The target is a bacterial S-adenosylmethionine tRNA ribosyltransferase, possibly a single domain of it.

Target sequence: MNDPRLKLKNAIRTLLDERGDGKTICPSEAARAAAGSDKRGDWEPLMPTVREAAVALAASGEIVITQQGEPVDGRTARGPIRLRRS

Starting nanobody, numbered sequentially along the chain: QVQLVESGGGLAQAGGSLRLSCAASGRTSDINNVAWFRQPPGKEREFVAAGSLLTDNTYYADSVKGRFTISRDNAKNTVYLQMNSLKPEDTAVYYCAAWVGIITTRSEDWNYWGQGTQVTVSS

This is the structural model for those sequences.
Amino acid sequence: MNDPRLKLKNAIRTLLDERGDGKTICPSEAARAAAGSDKRGDWEPLMPTVREAAVALAASGEIVITQQGEPVDGRTARGPIRLRRS
Amino acid sequence: QVQLVESGGGLAQAGGSLRLSCAASGRTSDINNVAWFRQPPGKEREFVAAGSLLTDNTYYADSVKGRFTISRDNAKNTVYLQMNSLKPEDTAVYYCAAWVGIITTRSEDWNYWGQGTQVTVSS
């Protein structure tokens, strides 16, 4: 049951579903949800795993990783990114 | 879907202990956090404790802090509430709840619920 990458992939999926078609989330929203906390020290350590989860979902075609509305490669993009359903 | 089933309720004397269990089944990867709520007789459902299924983050209502402990057993897909130093005021139906979002104390935020287990503490 305790697979962090799978849980973070599912957090991304569920948050996007709740947000609605065409809307985006930031990766920290998934990290906060998984940690159960908005405190930076509680969720920030999850951010590398959230990024891995997002890259996997993008590779499978489930989501698009964007910067300023444009698709980017989540493995190499620098700076803040957004996630949306494909 | 996720199914939650509480167990372990019953009758206790003041100062005693009980351990509640919340067994989760179904698509448990769809939930991130589990909470215990309780409904005392004639009162609204109130927050007791919550924990992350992924991290060690926990949160307790002030009225139970230091007496109750939330924990989990990943192999059994089960979350526990250890209730020590019980008081008559702890008498309530205890509910397990879960969802994907952050831990909140608002019962309306949580979307999966068990059926509840009665805890009765006599003086």

Every gain, loss or tie in binding described here, like every structure, is computed rather than measured.

Following a swap of leucine 54 to isoleucine in CDR2, the binder is predicted to bind less tightly than the starting design, which remains the reference. Leu54 rests against the target's Pro4 and Leu46, whereas the mutant cannot be placed reliably. The two side chains are equally large and both hydrophobic, so shape probably matters here.

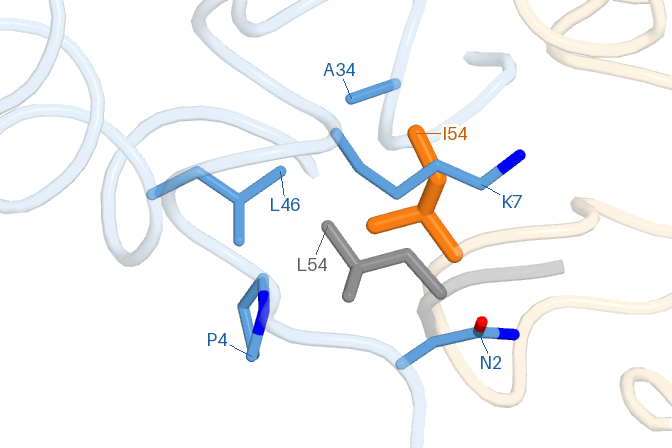
Leucine 54 to isoleucine near target Pro4, Lys7 and Leu46, with the old side chain gray, the new one orange and target residues blue. Throughout, dashed lines are the polar contacts of just the one model drawn; the description keeps to bonds found in a majority of the models.

Swapping threonine 55 to valine and asparagine 57 to valine, both in CDR2, is predicted to give stronger binding, and this mutant becomes the reference. Val55 keeps threonine's contacts with target Ala35 and Leu46, offering a methyl in place of a hydroxyl. Val57 gives up asparagine's hydrogen bond to the Ala35 backbone, stays against target Asp42 and adds Ser37. Elsewhere, binder Thr28 and Leu53 reach target Met1, while binder Asn74 leaves target Asn2. Nonpolar packing seems to suit this patch, though neither swap can be credited alone.

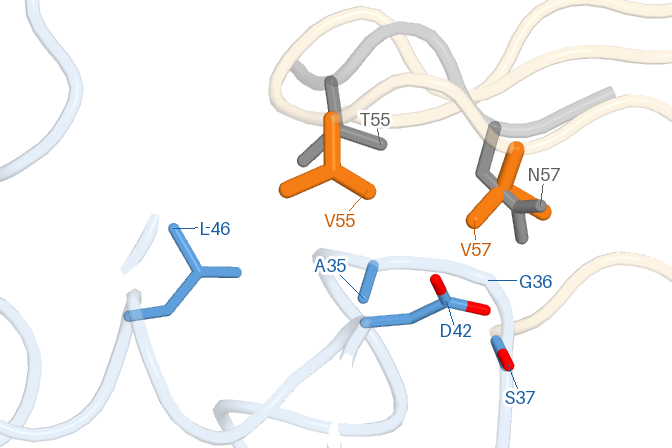
Threonine 55 to valine and asparagine 57 to valine beside target Ala35, Ser37, Asp42 and Leu46.

The binder bearing serine 52 to aspartate and leucine 53 to phenylalanine is expected to engage the target far less tightly than the reference. In that design, Ser52 hydrogen-bonds to the backbone of target Ala34 and touches Ala35, while Leu53 meets target Met1. The mutant has no dependable pose. Aspartate brings a charge and cannot donate a hydrogen bond as serine can, but the bulkier phenylalanine could also be responsible.

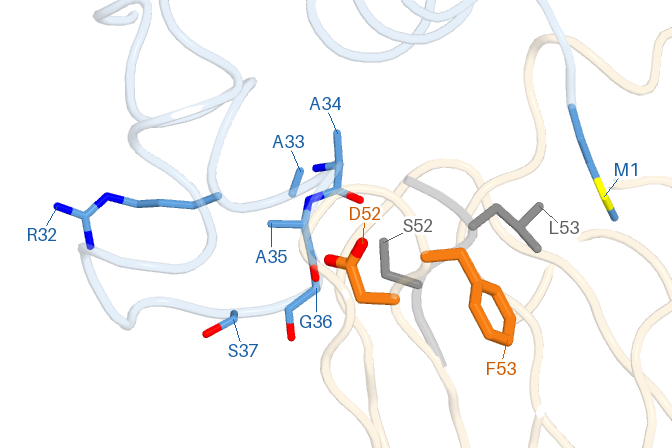
Serine 52 to aspartate and leucine 53 to phenylalanine, overlaid on the reference pose near target Met1, Ala34 and Ala35.

With leucine 54 to isoleucine made in the current reference, predicted affinity is diminished. Leu54 now lies against target Lys7 as well as Pro4 and Leu46, and isoleucine again leaves the binding pose uncertain. The neighboring valines evidently do not make this shape acceptable.

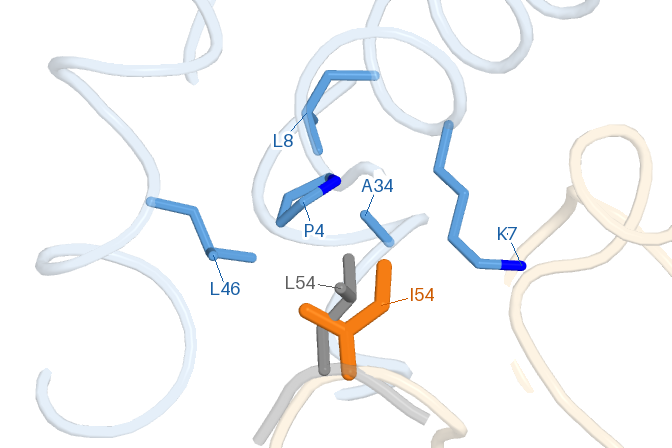
Leucine 54 to isoleucine among target Pro4, Lys7, Leu8 and Leu46.

For asparagine 32 to tyrosine in CDR1 together with valine 57 to arginine, modelled binding deteriorates sharply relative to the reference. Asn32 sits against target Ala34, and Val57 against target Ser37 and Asp42. Arginine might in principle pair with that aspartate, but no reliable pose supports the idea. Both swaps add bulk, and their effects cannot be separated.

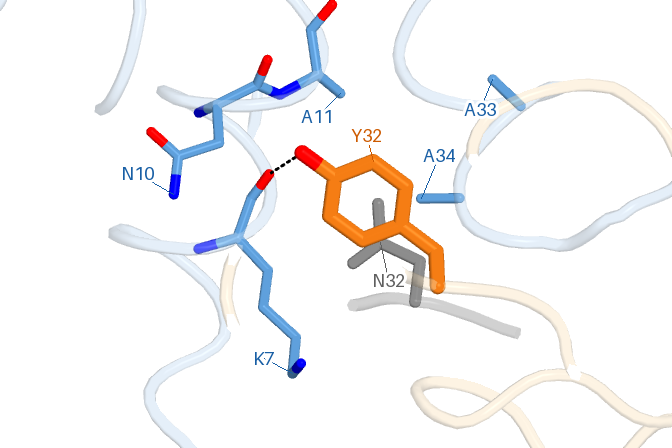
Asparagine 32 to tyrosine near target Lys7, Asn10, Ala11 and Ala34.

Following leucine 54 to arginine, the binder is predicted to bind much less tightly, and its position on the target is unresolved. A long, positive side chain replaces a hydrophobic one beside target Pro4, Leu46 and the likewise positive Lys7. Both burial of charge and repulsion are plausible costs.

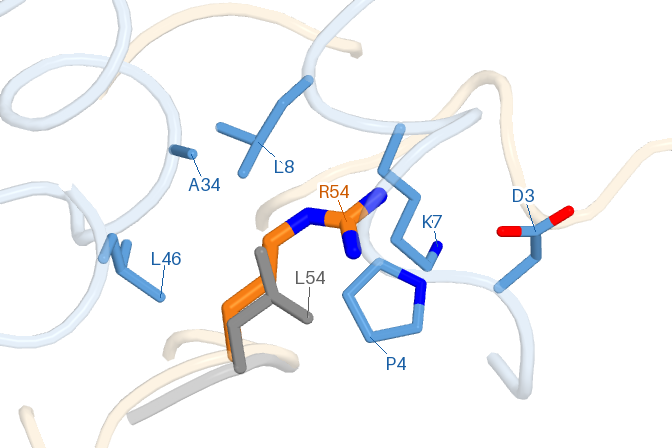
Leucine 54 to arginine, superimposed on the reference pose near target Pro4, Lys7 and Leu46.

Swapping asparagine 32 to phenylalanine is expected to make binding neither stronger nor weaker, so the reference stands. The ring keeps the contact with target Ala34 and extends to Lys7, Asn10 and Ala11, while binder Ile103 gains a backbone hydrogen bond with target Gly36. However, binder Leu53 loses target Met1, and binder Val100 loses Ala11. There is room for a ring, but its new contacts may only compensate for those lost.

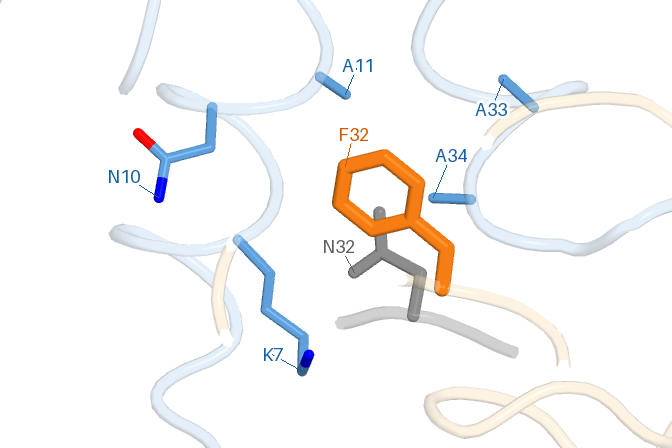
Asparagine 32 to phenylalanine beside target Lys7, Asn10, Ala11 and Ala34.

The mutant bearing valine 55 to glycine and valine 57 to asparagine is computed to engage the target far more weakly than the reference, with no clear pose. Glycine removes the side chain that covers target Ala35 and Leu46, and may loosen the loop. Asparagine restores the starting residue beside target Asp42, which makes glycine the likelier suspect, although it is not tested alone.

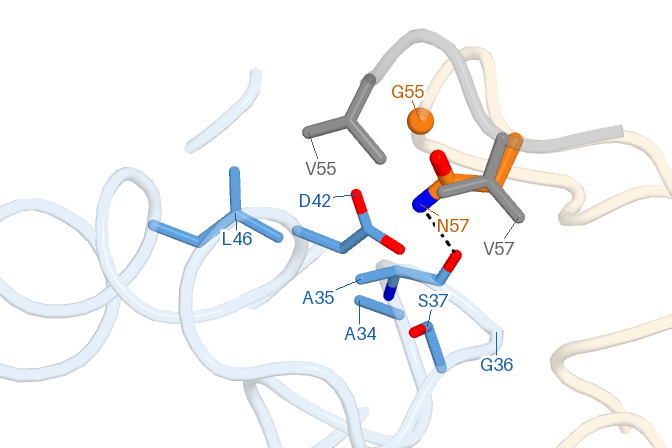
Valine 55 to glycine and valine 57 to asparagine near target Ala35, Ser37, Asp42 and Leu46.

After valine 100 to leucine in CDR3, predicted affinity falls below that of the reference. Val100 fits against Asn10, Ala11 and Thr14 on a target helix, while the leucine mutant's placement is doubtful. Leucine is still hydrophobic, so its longer reach may be a poor match for this surface.

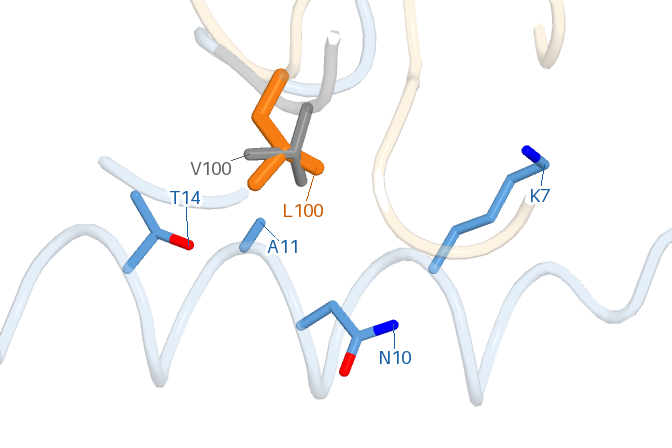
Valine 100 to leucine facing target Asn10, Ala11 and Thr14.

For aspartate 30 to glutamine plus asparagine 32 to alanine, both in CDR1, modelled binding improves, making this the new reference. Asp30 hydrogen-bonds to target Asn10, which Gln30 only grazes, and Ala32 preserves the contact with target Ala34. Binder Thr28 also loses its hydrogen bond to the backbone of target Met1. These contacts do not explain the gain. Shedding polar or charged groups might lower the cost of displacing water, but either swap could be responsible.

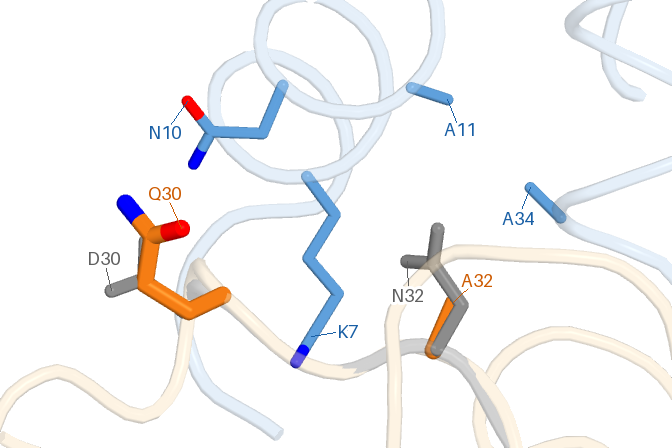
Aspartate 30 to glutamine and asparagine 32 to alanine near target Asn10 and Ala34.

Following valine 55 to phenylalanine, the binder is expected to hold the target far less tightly than the reference. Valine nestles against target Ala35 and Leu46, but no trustworthy arrangement emerges with the ring. A site that accommodates threonine and valine probably lacks space for something so large.

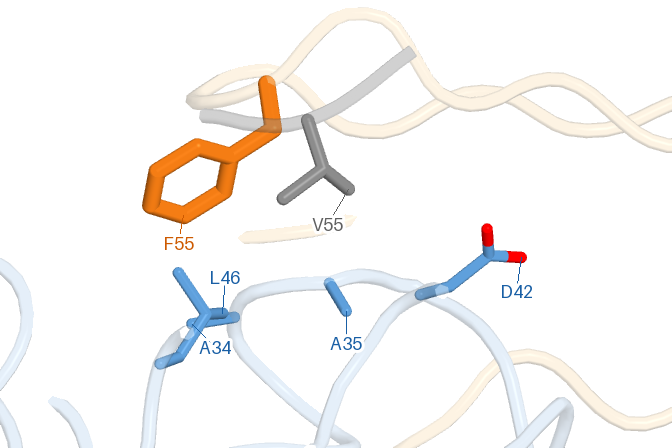
Valine 55 to phenylalanine beside target Ala35 and Leu46.

Swapping isoleucine 31 to leucine along with valine 100 to proline is predicted to give much weaker binding, and the pose becomes uncertain. Ile31 hydrogen-bonds to target Lys7 through its backbone, which leucine could in principle also do. Proline replaces the valine lying on target Asn10, Ala11 and Thr14, and restricts the backbone of CDR3. It looks the more disruptive swap, but this pair cannot establish that.

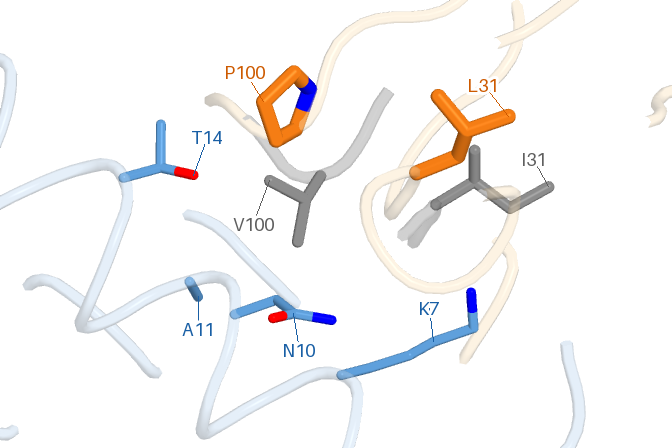
Isoleucine 31 to leucine and valine 100 to proline near target Lys7, Asn10, Ala11 and Thr14.

The binder bearing asparagine 33 to phenylalanine in CDR1 is predicted to engage the target far less tightly than the reference. Asn33 hydrogen-bonds to the backbone of target Ala33, and the mutant finds no convincing pose. Phenylalanine's side chain cannot make that bond and may also crowd the target backbone.

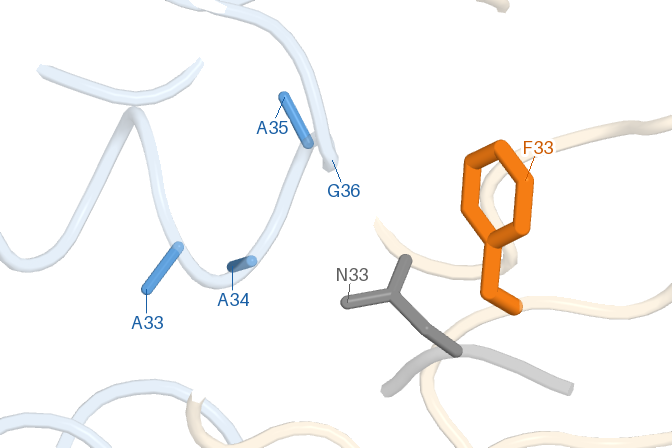
Asparagine 33 to phenylalanine beside target Ala33, Ala34, Ala35 and Gly36.

With valine 57 to proline and valine 100 to alanine, computed affinity is greatly diminished and the complex is poorly defined. Proline may distort CDR2 where it meets target Ser37 and Asp42, while alanine offers less surface to target Asn10, Ala11 and Thr14. Either could account for the loss.

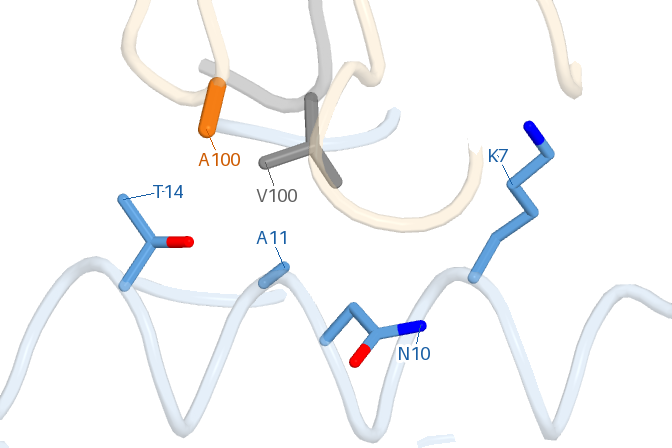
Valine 100 to alanine facing target Asn10, Ala11 and Thr14.

For leucine 54 to valine, predicted binding improves, and the mutant takes over as the reference. Valine keeps leucine's contacts with target Ala34 and Leu46 but gives up Pro4 and Lys7. In CDR3, Val100 leaves target Asn10 and Thr14 and reaches Ala33, Gly101 forms a backbone hydrogen bond with Ala33, and Ile102 meets target Arg32. Binder Tyr59 loses a hydrogen bond to the backbone of target Gly36. The smaller side chain may let the whole binder settle differently. Since valine branches just where isoleucine does, branching alone cannot explain isoleucine's result.

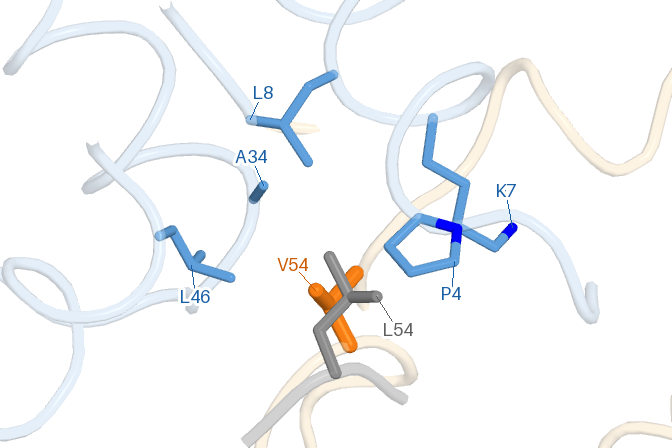
Leucine 54 to valine among target Pro4, Lys7, Ala34 and Leu46.

Following isoleucine 103 to leucine in CDR3, the binder is expected to bind more tightly, and the swap is carried into the reference. Both residues lie against target Gly36 and share a backbone hydrogen bond with it. Nearby, binder Trp99 gains target Thr14, while binder Val100 loses Ala11. The unchanged local contacts offer no explanation, though a subtle adjustment of the loop is possible.

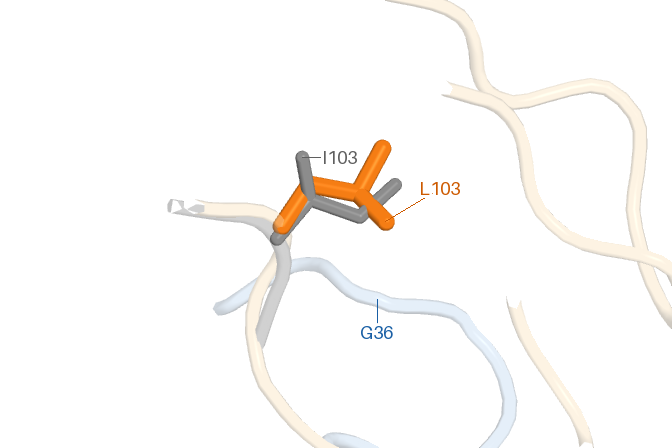
Isoleucine 103 to leucine beside target Gly36.

Swapping valine 54 to threonine is predicted to make binding much weaker than in the reference, and the mutant cannot be positioned with confidence. Threonine has nearly valine's shape but brings a hydroxyl to the spot facing target Ala34 and Leu46. This suggests the site needs a nonpolar side chain as well as a compact one.

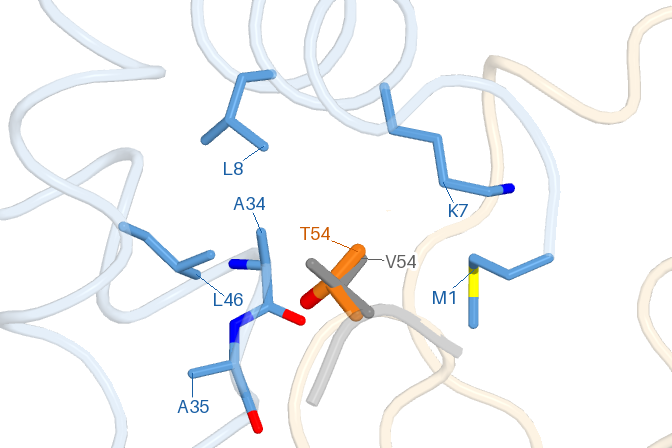
Valine 54 to threonine, overlaid on the reference pose near target Ala34 and Leu46.

The binder bearing serine 29 to arginine in CDR1 is modelled as engaging the target far less tightly than the reference. Ser29 touches target Leu6 and hydrogen-bonds to Asn10 through both backbone and side chain. With arginine no credible pose appears, perhaps because it is too large for this close approach.

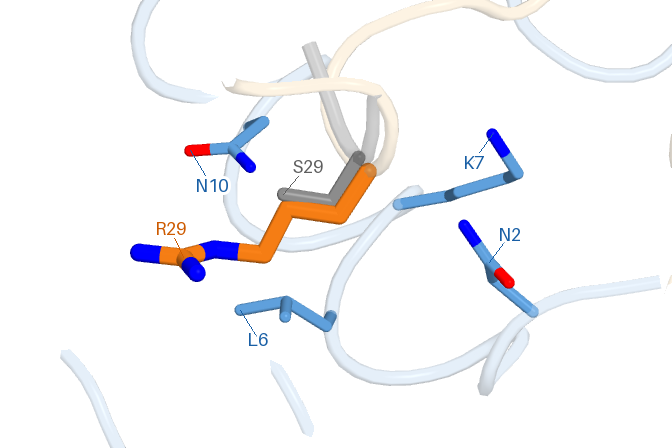
Serine 29 to arginine, superimposed on the reference pose near target Leu6, Lys7 and Asn10.

With serine 29 to threonine, predicted affinity drops far below that of the reference. Threonine retains the hydrogen bonds to target Asn10 and the contact with Leu6, and adds target Met1, while binder Val100 regains target Ala11. The contacts do not account for the loss, though the extra methyl might strain a snug fit.

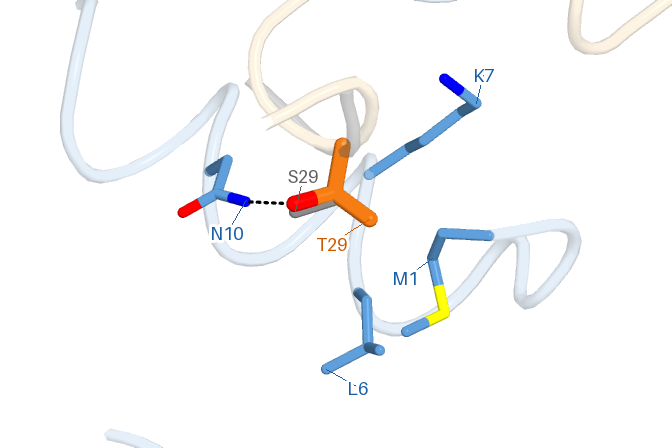
Serine 29 to threonine beside target Met1, Leu6 and Asn10.

The best design overall carries Gln30, Ala32, Val54, Val55, Val57 and Leu103. It is predicted to bind far more tightly than the starting nanobody, with a confidently modelled interface.

Final sequence: QVQLVESGGGLAQAGGSLRLSCAASGRTSQIANVAWFRQPPGKEREFVAAGSLVVDVTYYADSVKGRFTISRDNAKNTVYLQMNSLKPEDTAVYYCAAWVGILTTRSEDWNYWGQGTQVTVSS

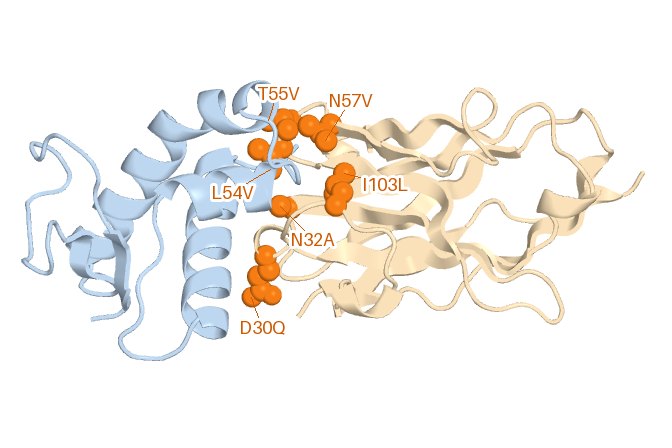
The whole final complex, with the target pale blue, the binder pale orange and the side chains that differ from the start as orange spheres.

Against this target, the predictions favor compact side chains and hydrogen bonds involving the backbone. On the helix bearing target Lys7 and Asn10, binder Thr28 and Ile31 bond to Lys7 through their backbones, and position 29 prefers serine even over threonine. Along the target stretch from Ala33 to Gly36, the predictions favor keeping the small polar Asn33 and Ser52 of the binder, along with the backbone bonds of Gly101 and Leu103. Binder Trp99, Val100 and Ile102 add packing against target Thr14, Ala33 and the Arg32 to Asp38 region, with valine preferred to leucine at 100. Binder position 32 is more forgiving, accepting alanine or phenylalanine.

Around target Ala34, Ala35, Asp42 and Leu46, the favored binder has valines at 54, 55 and 57, with the clearest evidence at 54. The swaps to avoid are isoleucine or a polar or charged residue at 54, an aromatic ring at 33 or 55, and larger residues at 29. Glycine at 55 and proline at 57 or 100 are also suspect, though they appear only alongside other swaps. Throughout, the predictions reward a close fit more than a longer list of contacts.